The site on this target, a nucleotidyltransferase domain-containing protein from a Deltaproteobacteria bacterium, posed a problem of mixed chemistry. Acidic side chains and exposed backbone lay beside aromatic and aliphatic patches, so a binder had to cover greasy surface without stranding polar groups. All structures and outcomes here were computed rather than measured, with effects on binding inferred from models of the complex.

Target sequence: MLRVHPLSRCASRHRSRRCLLGCPGPGGPACRGEDSSVGEDSAPSRAVARWLARRLPALLRRYGVEAAYLFGSWARGEADRLSDIDLIVVARSRRPFVDRFRDFPELLRAPAGIELLIYTPDEFARLRRTNRFVRHVLREAKRVV

Starting sequence of the 70-residue minibinder: MSRRELYREAFRELRGIFRRLRRAGFSFDEIYREMRKALRRFLRRRGSDFDEEELQRRFSEFFRKYFLNV

Predicted structure:
């Protein structure tokens, strides 16, 4: 997984010049821009939260998915105005992995960018045992349906 | 810059990301997700508005053409 997990992003700022614990600084400060805090009161974040709480579960039930898990910044309570929605969907499909999004057009109309990982039930059962990424994100995930 | 040229530049960057992630041992689905995130970041940096459905279609076509041989 290339996304730097912002664990302890709130850690001490003095980690920047010496090999510091808590900072994932592989040659630099963590990927946190102080400018990005400007939009904390943005209405889009509230619209996304409402969509996640109301529309998303209803859509997923209508699609008949077996399960779905919200993960990432939204699941951790750390989302900001620009945060994408990270969603695992477990559903039967005869499509190749890269085309499964075509069966979920209303998810693509989310009020934010959306990262869909759509697995069949058999795939998900295997991946949750064997895939480091899936195991890691499921520790923080919130089941939607 | 034309939309076609913009995506062509983005896909050039995506190839580099693909190689690095494969070399680092990331799984197929992690690579897929990270590359799509990278595409979205690239478009945002260039100030491009994008339709999420268009982005997903172009990414799927690119990924299939260059990485799945389908």
């Amino acid at each position: 997984m290339l996304r730097v997990h912002p664990l302890s992003r709130c850690a001490s700022r003095h980690r920047s010049r010496r090999c510091l614990l808590g900072c994932p600084g592989p040659g630099g400060p963590a990927c946190r821009g102080e400018d990005s805090s400007v939009g904390e009161d943005s209405a889009p974040s509230r619209a996304v939260a409402r969509w996640l709480a109301r529309r998303l579960p209803a859509l997923l039930r209508r699609y008949g998915v077996e399960a779905a898990y919200l993960f990432g910044s939204w699941a951790r309570g750390e989302a900001d105005r620009l945060s994408d929605i990270d969603l695992i969907v477990v559903a039967r499909s005869r499509r190749p992995f890269v085309d499964r999004f075509r069966d979920f057009p209303e998810l693509l109309r989310a009020p934010a960018g959306i990262e869909l990982l759509i697995y069949t039930p058999d795939e998900f059962a295997r991946l949750r045992r064997t895939n480091r990424f899936v195991r890691h994100v499921l520790r923080e995930a919130k089941r939607v349906v | 810059m034309s939309r076609r040229e913009l995506y062509r530049e983005a896909f050039r960057e995506l190839r580099g990301i693909f190689r690095r992630l494969r070399r680092a041992g990331f799984s197929f689905d992690e690579i897929y997700r990270e590359m799509r995130k990278a595409l979205r970041r690239f478009l945002r940096r260039r100030g491009s508005d994008f339709d999420e459905e268009e982005l997903q279609r172009r990414f799927s076509e690119f990924f299939r053409k260059y990485f799945l041989n389908v």

The binder met the site mainly through its second and third helices. Each step made one or more substitutions in the running best and was compared with it.

Step 1 was Arg36Trp, in helix 2, where the arginine had formed a salt bridge with target Glu115 and a hydrogen bond to the backbone of target Leu116. The Arg36Trp variant was predicted to lose affinity and was dropped. It could not be placed reliably on the target, so its contacts were unknown. A bulky, uncharged indole may have fitted poorly against this polar stretch of strand.

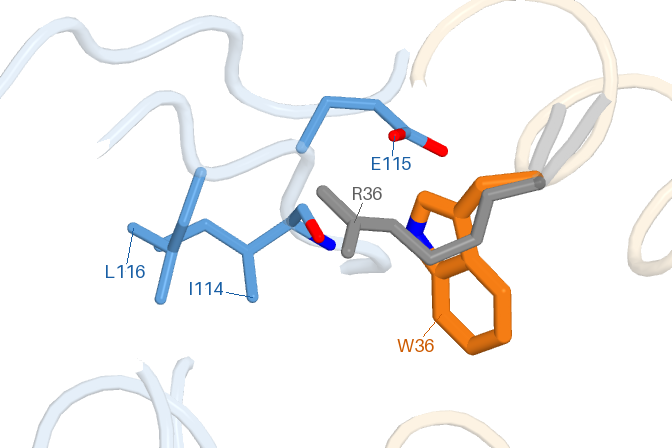
Arg36Trp overlaid on the earlier pose near target Ile114, Glu115 and Leu116, with the old side chain gray, the new one orange and target residues blue. The close-ups each come from a single predicted structure, whose polar contacts are dashed; the text goes by what most predictions agree on, which may be fewer bonds.

Step 2 combined Asp29Arg, Tyr32Pro, Arg33Leu and Arg44Glu in helix 2. Asp29 had hydrogen-bonded to target Tyr119 and Asn131, and Tyr32 had rested on target Phe97 and Val98. Arg33 had touched target Phe71 and Leu117 and paired with Asp86, while Arg44 had paired with target Asp84. Predicted binding went down, and the set was discarded. No trustworthy pose emerged. A mid-helix proline, reversed charges and lost salt bridges were all plausible causes, but could not be separated.

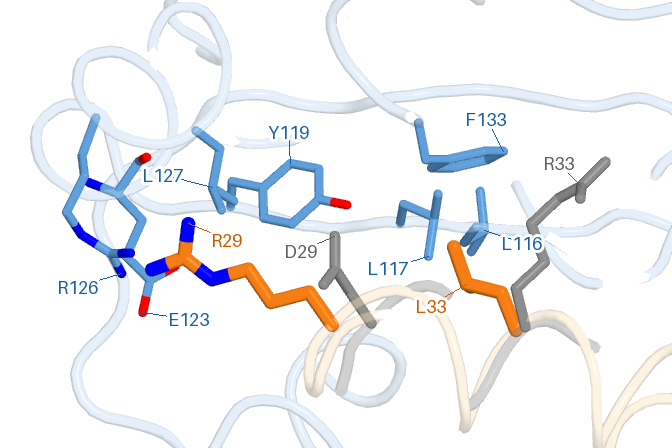
Arg33Leu and Asp29Arg overlaid on the earlier pose, with target Leu117, Tyr119 and Phe133 among the residues drawn.

Step 3 made Phe26Tyr, Glu30Met, Ser60Phe and Phe63Trp. Loop residue Phe26 had touched target Met1, and Glu30 had lain against target Phe133. In helix 3, Ser60 had hydrogen-bonded to target Asp99 and the Val98 backbone while touching Phe101, and Phe63 had grazed target Val98. Were the binder to take on these four, the expected result would be a loss of binding, so none was kept. The placement was again uncertain. Replacing a small hydrogen-bonding serine with a ring may have crowded the target helix, though the other substitutions could also have been responsible.

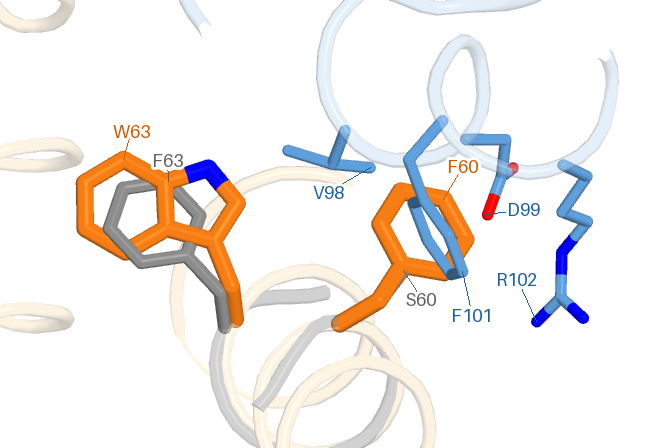
Ser60Phe and Phe63Trp overlaid on the earlier pose near target Val98, Asp99, Phe101 and Arg102.

Step 4 tried Arg36His, again replacing the arginine that bridged to target Glu115 and reached the Leu116 backbone. The computed call was far better, and this became the running best. His36 lay against target Glu115 and hydrogen-bonded to it, while binder Lys37 gained a salt bridge with target Asp86. The compact imidazole probably offered a polar partner that fitted the space better than a long arginine or a broad tryptophan.

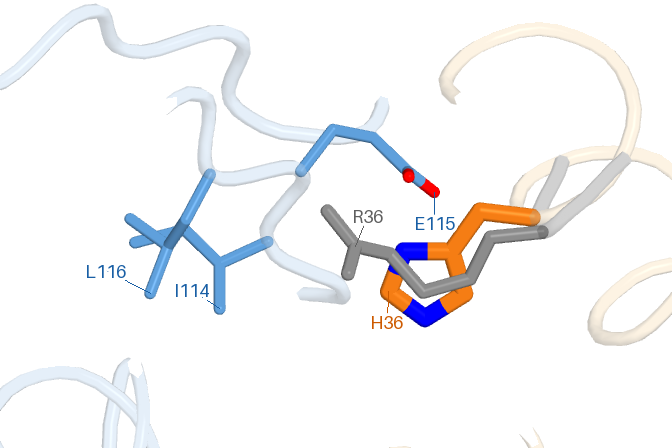
Arg36His beside target Ile114, Glu115 and Leu116.

Step 5 was His36Val, exchanging the ring that had touched and hydrogen-bonded to target Glu115. The variant entered as a large predicted regression from the running best, and histidine stayed. No dependable pose was found. Valine is branched, has no side-chain donor and is a modest helix former, so compactness alone was apparently insufficient here.

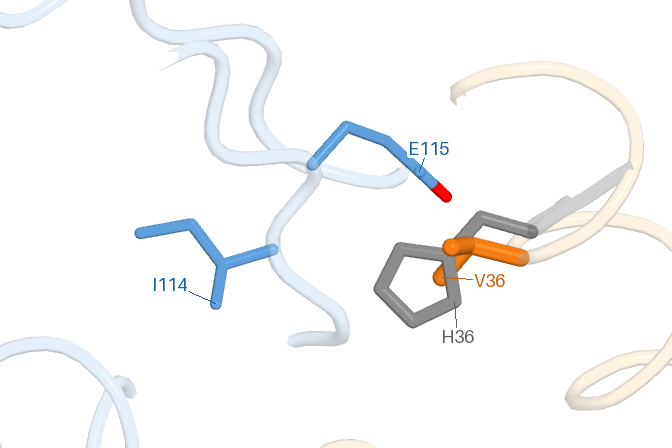
His36Val near target Ile114 and Glu115.

Step 6 made Glu52Asn in helix 3, where the glutamate had leaned on target Leu108. The Glu52Asn variant gained greatly in predicted affinity and became the running best. Asn52 hydrogen-bonded to the backbone of target Leu108, Ala112 and Ile114 and nestled against Leu108, Gly113 and Ile114. A shorter, neutral side chain probably suited this backbone-lined spot better than a carboxylate did. Elsewhere, binder Arg33 gained a salt bridge with target Glu115, while the His36 hydrogen bond and the Lys37 salt bridge disappeared, suggesting that neither was indispensable.

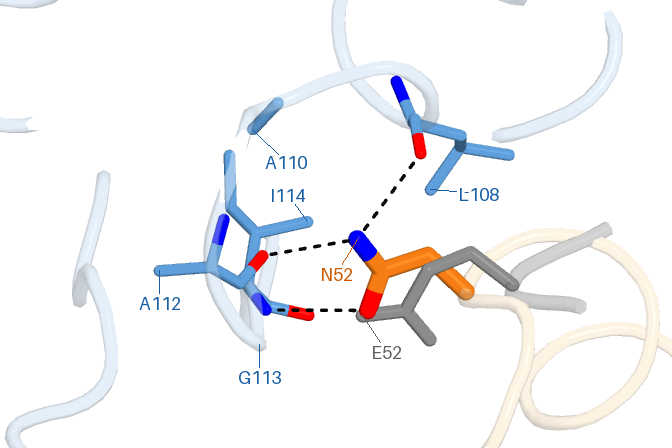
Glu52Asn with target Leu108, Ala110, Ala112, Gly113 and Ile114.

Step 7 combined Phe28Tyr, Lys37Arg, Arg45Glu and Glu53Asp. Phe28 had contacted target Phe97, Lys37 had by now only brushed target Glu115, Arg45 had no lasting partner, and Glu53 had touched target Leu108. Modelled binding fell, and the set was rejected. Tyr28 and Asp53 kept their predecessors' contacts, and Arg37 formed a salt bridge with target Asp86. However, the pose shifted, binder Arg33 lost target Asp86 and Phe71, and binder Asp29 lost its hydrogen bond to target Tyr119. The two arginines may have competed for one carboxylate, although no substitution was isolated.

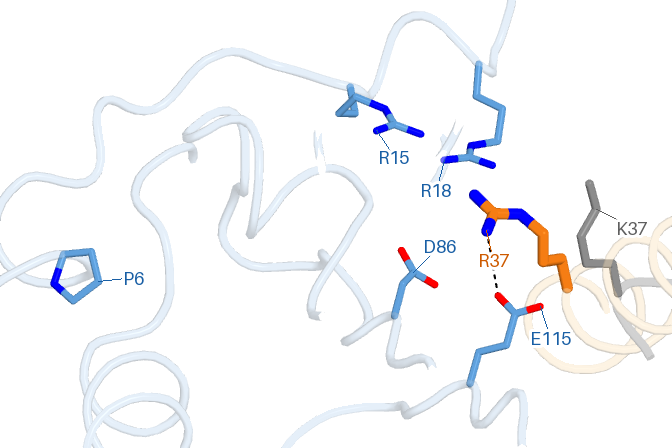
Lys37Arg with target Asp86 and Glu115, along with Pro6, Arg15 and Arg18.

Step 8 was Val70Ala at the binder's C-terminus, where the valine had no persistent contact with the target. With this substitution, binding would be expected to stay about the same, and it was not adopted. The pose moved, but alanine likewise found no partner, as might be expected for a tail outside the interface.

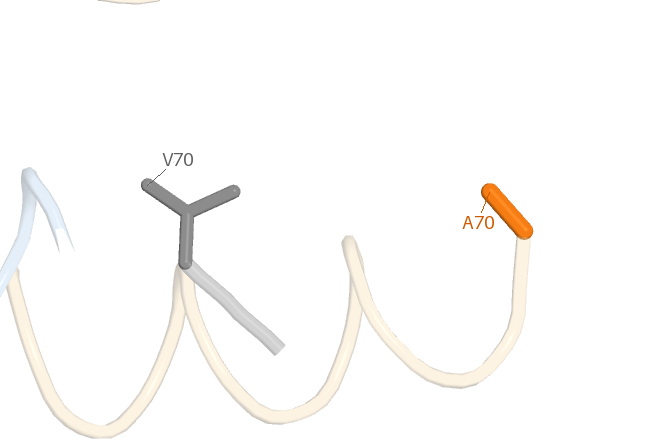
Val70Ala with the old binder overlaid on the new pose and no target residue close enough to draw.

Step 9 made Asp29Asn near the start of helix 2. The aspartate had hydrogen-bonded to target Tyr119 and Asn131 and touched Tyr119 and Phe133. The predicted call was no real difference, so Asp29 remained. In a shifted pose, Asn29 kept only the contact with target Tyr119, and binder Gln56 picked up target Leu108. The lost hydrogen bonds apparently contributed little or were offset by the rearrangement.

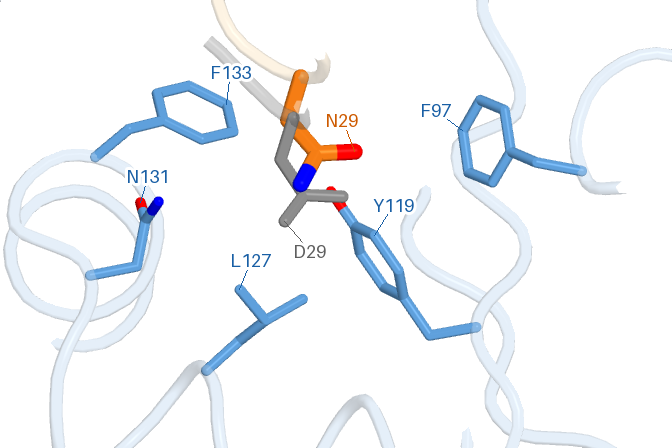
Asp29Asn with target Phe97, Tyr119, Leu127, Asn131 and Phe133.

Step 10 was Arg44Met, late in helix 2, where the arginine had formed a salt bridge with target Asp84. This went down as a computed regression from the running best, and Arg44 was retained. Met44 merely skimmed target Leu82, and binder Arg33 lost its salt bridge with target Glu115. Methionine offered length without charge, which suggested that the positive group mattered beside this acidic loop.

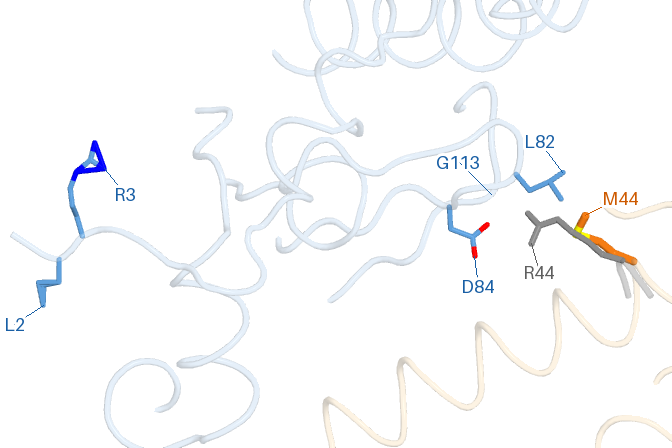
Arg44Met with target Leu82, Asp84 and Gly113, along with Leu2 and Arg3.

Step 11 combined Arg33Tyr, Gln56Ser, Arg57Ser and Arg64Lys. Arg33 had bridged to target Asp86 and Glu115 and touched Phe71 and Phe133. In helix 3, Gln56 had rested on target Phe101, Arg57 had barely reached target Phe101 and Arg102, and Arg64 had paired with target Asp99. The variant gained predicted affinity, and all four entered the running best.

The pose shifted, with Tyr33 lying against target Phe71, Asp86, Glu115, Leu117 and Phe133 and hydrogen-bonding to Asp86. The serines kept much the same contacts as before. Lys64 preserved the Asp99 salt bridge and touched target Val98, though it sat near the like charge of target Arg102. Binder His36 regained its hydrogen bond to target Glu115. Tyrosine plausibly suited its mixed surroundings, with a ring for the hydrophobic residues and a hydroxyl for the acid, but the gain belonged to the set as a whole.

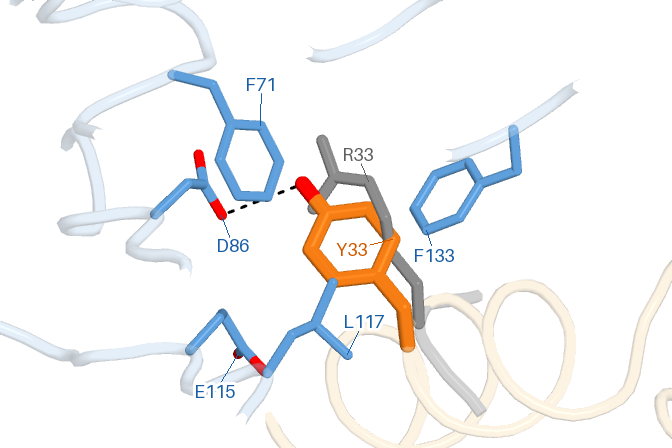
Arg33Tyr among target Phe71, Asp86, Glu115, Leu117 and Phe133.

Step 12 made Asn52Pro, Glu53Val, Glu61Ile and Phe63Leu in helix 3. Asn52 had hydrogen-bonded to the backbone of target Leu108, Ala112 and Ile114, and Glu53 had touched Leu108. Glu61 had grazed target Arg102, and Phe63 had contacted target Val98. Predicted binding stayed roughly put, and the running best was unchanged. In a shifted pose, Pro52 and Val53 touched target Leu108, Leu63 touched Val98, and Ile61 had no steady partner. Losing the backbone hydrogen bonds thus carried no evident net cost. Either the other substitutions compensated, or much of the benefit in step 6 had come from removing the glutamate.

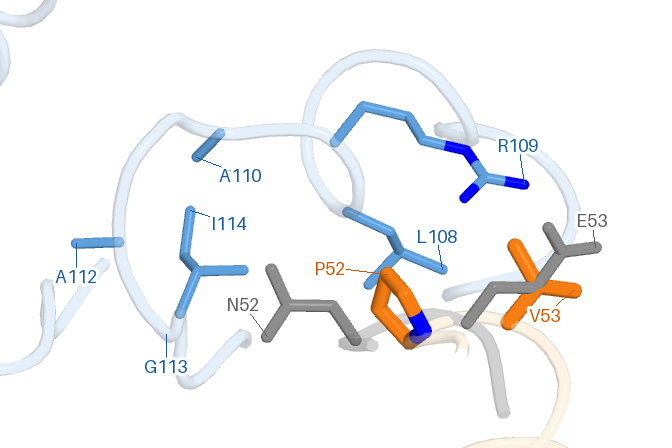
Asn52Pro and Glu53Val near target Leu108, Ala112, Gly113 and Ile114.

Step 13 was Arg40Glu in helix 2. The arginine had formed salt bridges with target Asp84 and Glu115, touched Gly113 and hydrogen-bonded to the Ile114 backbone. Were the binder to take this on, the modelled result would be weaker binding, so Arg40 stayed. Glu40 placed a negative charge beside both target acids. Binder Lys37 formed new salt bridges with target Asp84 and Asp86, but these apparently could not make up for the repulsion and lost contacts.

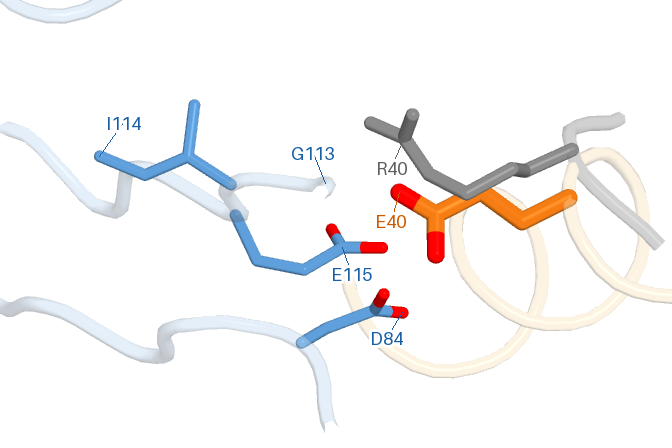
Arg40Glu with target Asp84, Gly113, Ile114 and Glu115.

Step 14 made Phe28Pro at the beginning of helix 2, where the ring had lain on target Phe97. The computed call was about the same, and Phe28 was kept. Pro28 made no lasting target contact, so the aromatic pairing seemed dispensable. Proline is also generally easier to accommodate in a helix's first turn than in its middle.

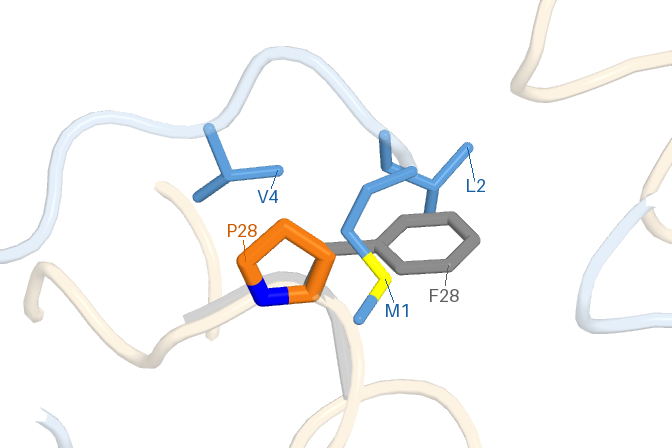
Phe28Pro near target Met1, Leu2 and Val4, with the old binder overlaid on the new pose.

Step 15 combined Ser27Asn, Phe28Trp, Glu53Asp and Leu68Ile. Loop residue Ser27 had brushed target Asn131 and Phe133, while Phe28, Glu53 and Leu68 had touched target Phe97, Leu108 and Val98, respectively. The entry was no appreciable predicted change from the running best, and the set was left behind. The pose shifted, Asn27 hydrogen-bonded to target Asn131, Trp28 and Asp53 kept the old contacts, and Ile68 lost Val98. Small gains and losses at the rim may have cancelled.

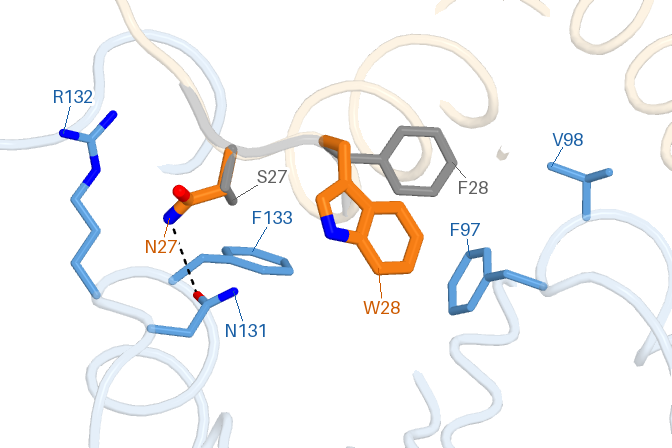
Phe28Trp and Ser27Asn with target Phe97, Val98, Asn131, Arg132 and Phe133.

Step 16 was Ser48Ala, in the loop between helices 2 and 3, where the serine had no steady target partner. The Ser48Ala variant essentially kept its predicted affinity and was not carried forward. Alanine also stayed clear of the target, which probably explained the indifference.

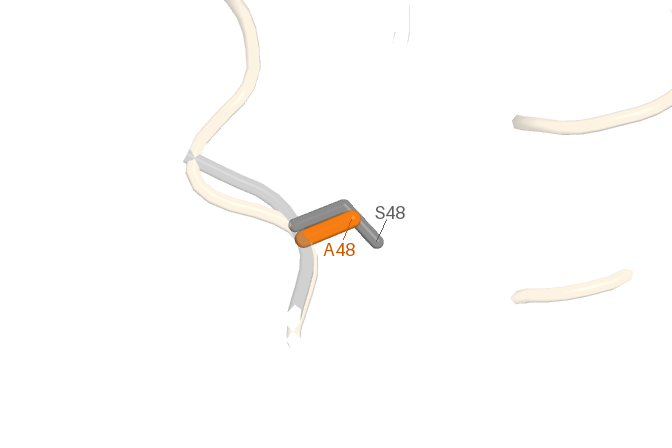
Ser48Ala, with no target residue near enough to be shown.

The best design overall was the one from step 11, carrying Arg33Tyr, Arg36His, Glu52Asn, Gln56Ser, Arg57Ser and Arg64Lys. It was predicted to bind far better than the starting design, with a confidently modelled interface.

Final sequence: MSRRELYREAFRELRGIFRRLRRAGFSFDEIYYEMHKALRRFLRRRGSDFDNEELSSRFSEFFKKYFLNV

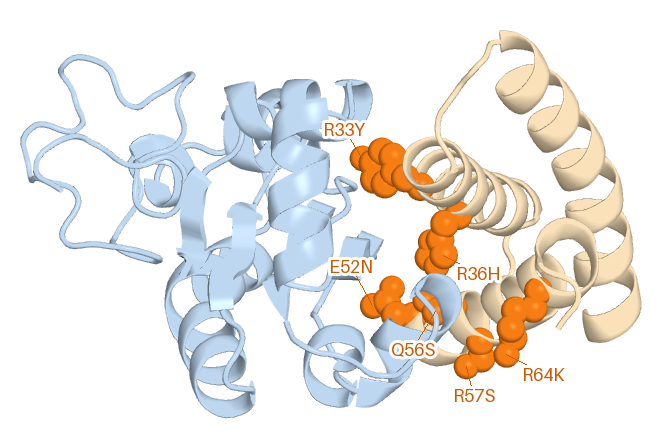
The whole final complex, with the target pale blue, the binder pale orange and side chains that differ from the start shown as orange spheres.

The predictions favored a helix 2 matched to the target's acidic cluster: positive side chains at binder positions 40 and 44 facing target Asp84 and Glu115, and a compact polar ring, histidine, at 36 against Glu115. Tyrosine at 33 spanned target Asp86 and the hydrophobic Phe71, Leu117 and Phe133, though it was tested only alongside other substitutions. On helix 3, they favored a short, neutral residue at 52 beside target Leu108 and the neighboring backbone, with asparagine the best supported. The best design also kept binder Tyr32 on target Phe97 and Val98, serines at 56 and 60 against target Phe101, and a positive charge at 64 for target Asp99, none of them tested singly.

Binder positions 28, 29, 48 and 70 tolerated the single substitutions tried there. The predictions argued against tryptophan or valine at 36, glutamate at 40 or 52, and removing the charge at 44. Less certainly, since they appeared only in combinations, proline in the middle of helix 2 and a bulky ring at 60 also looked worth avoiding.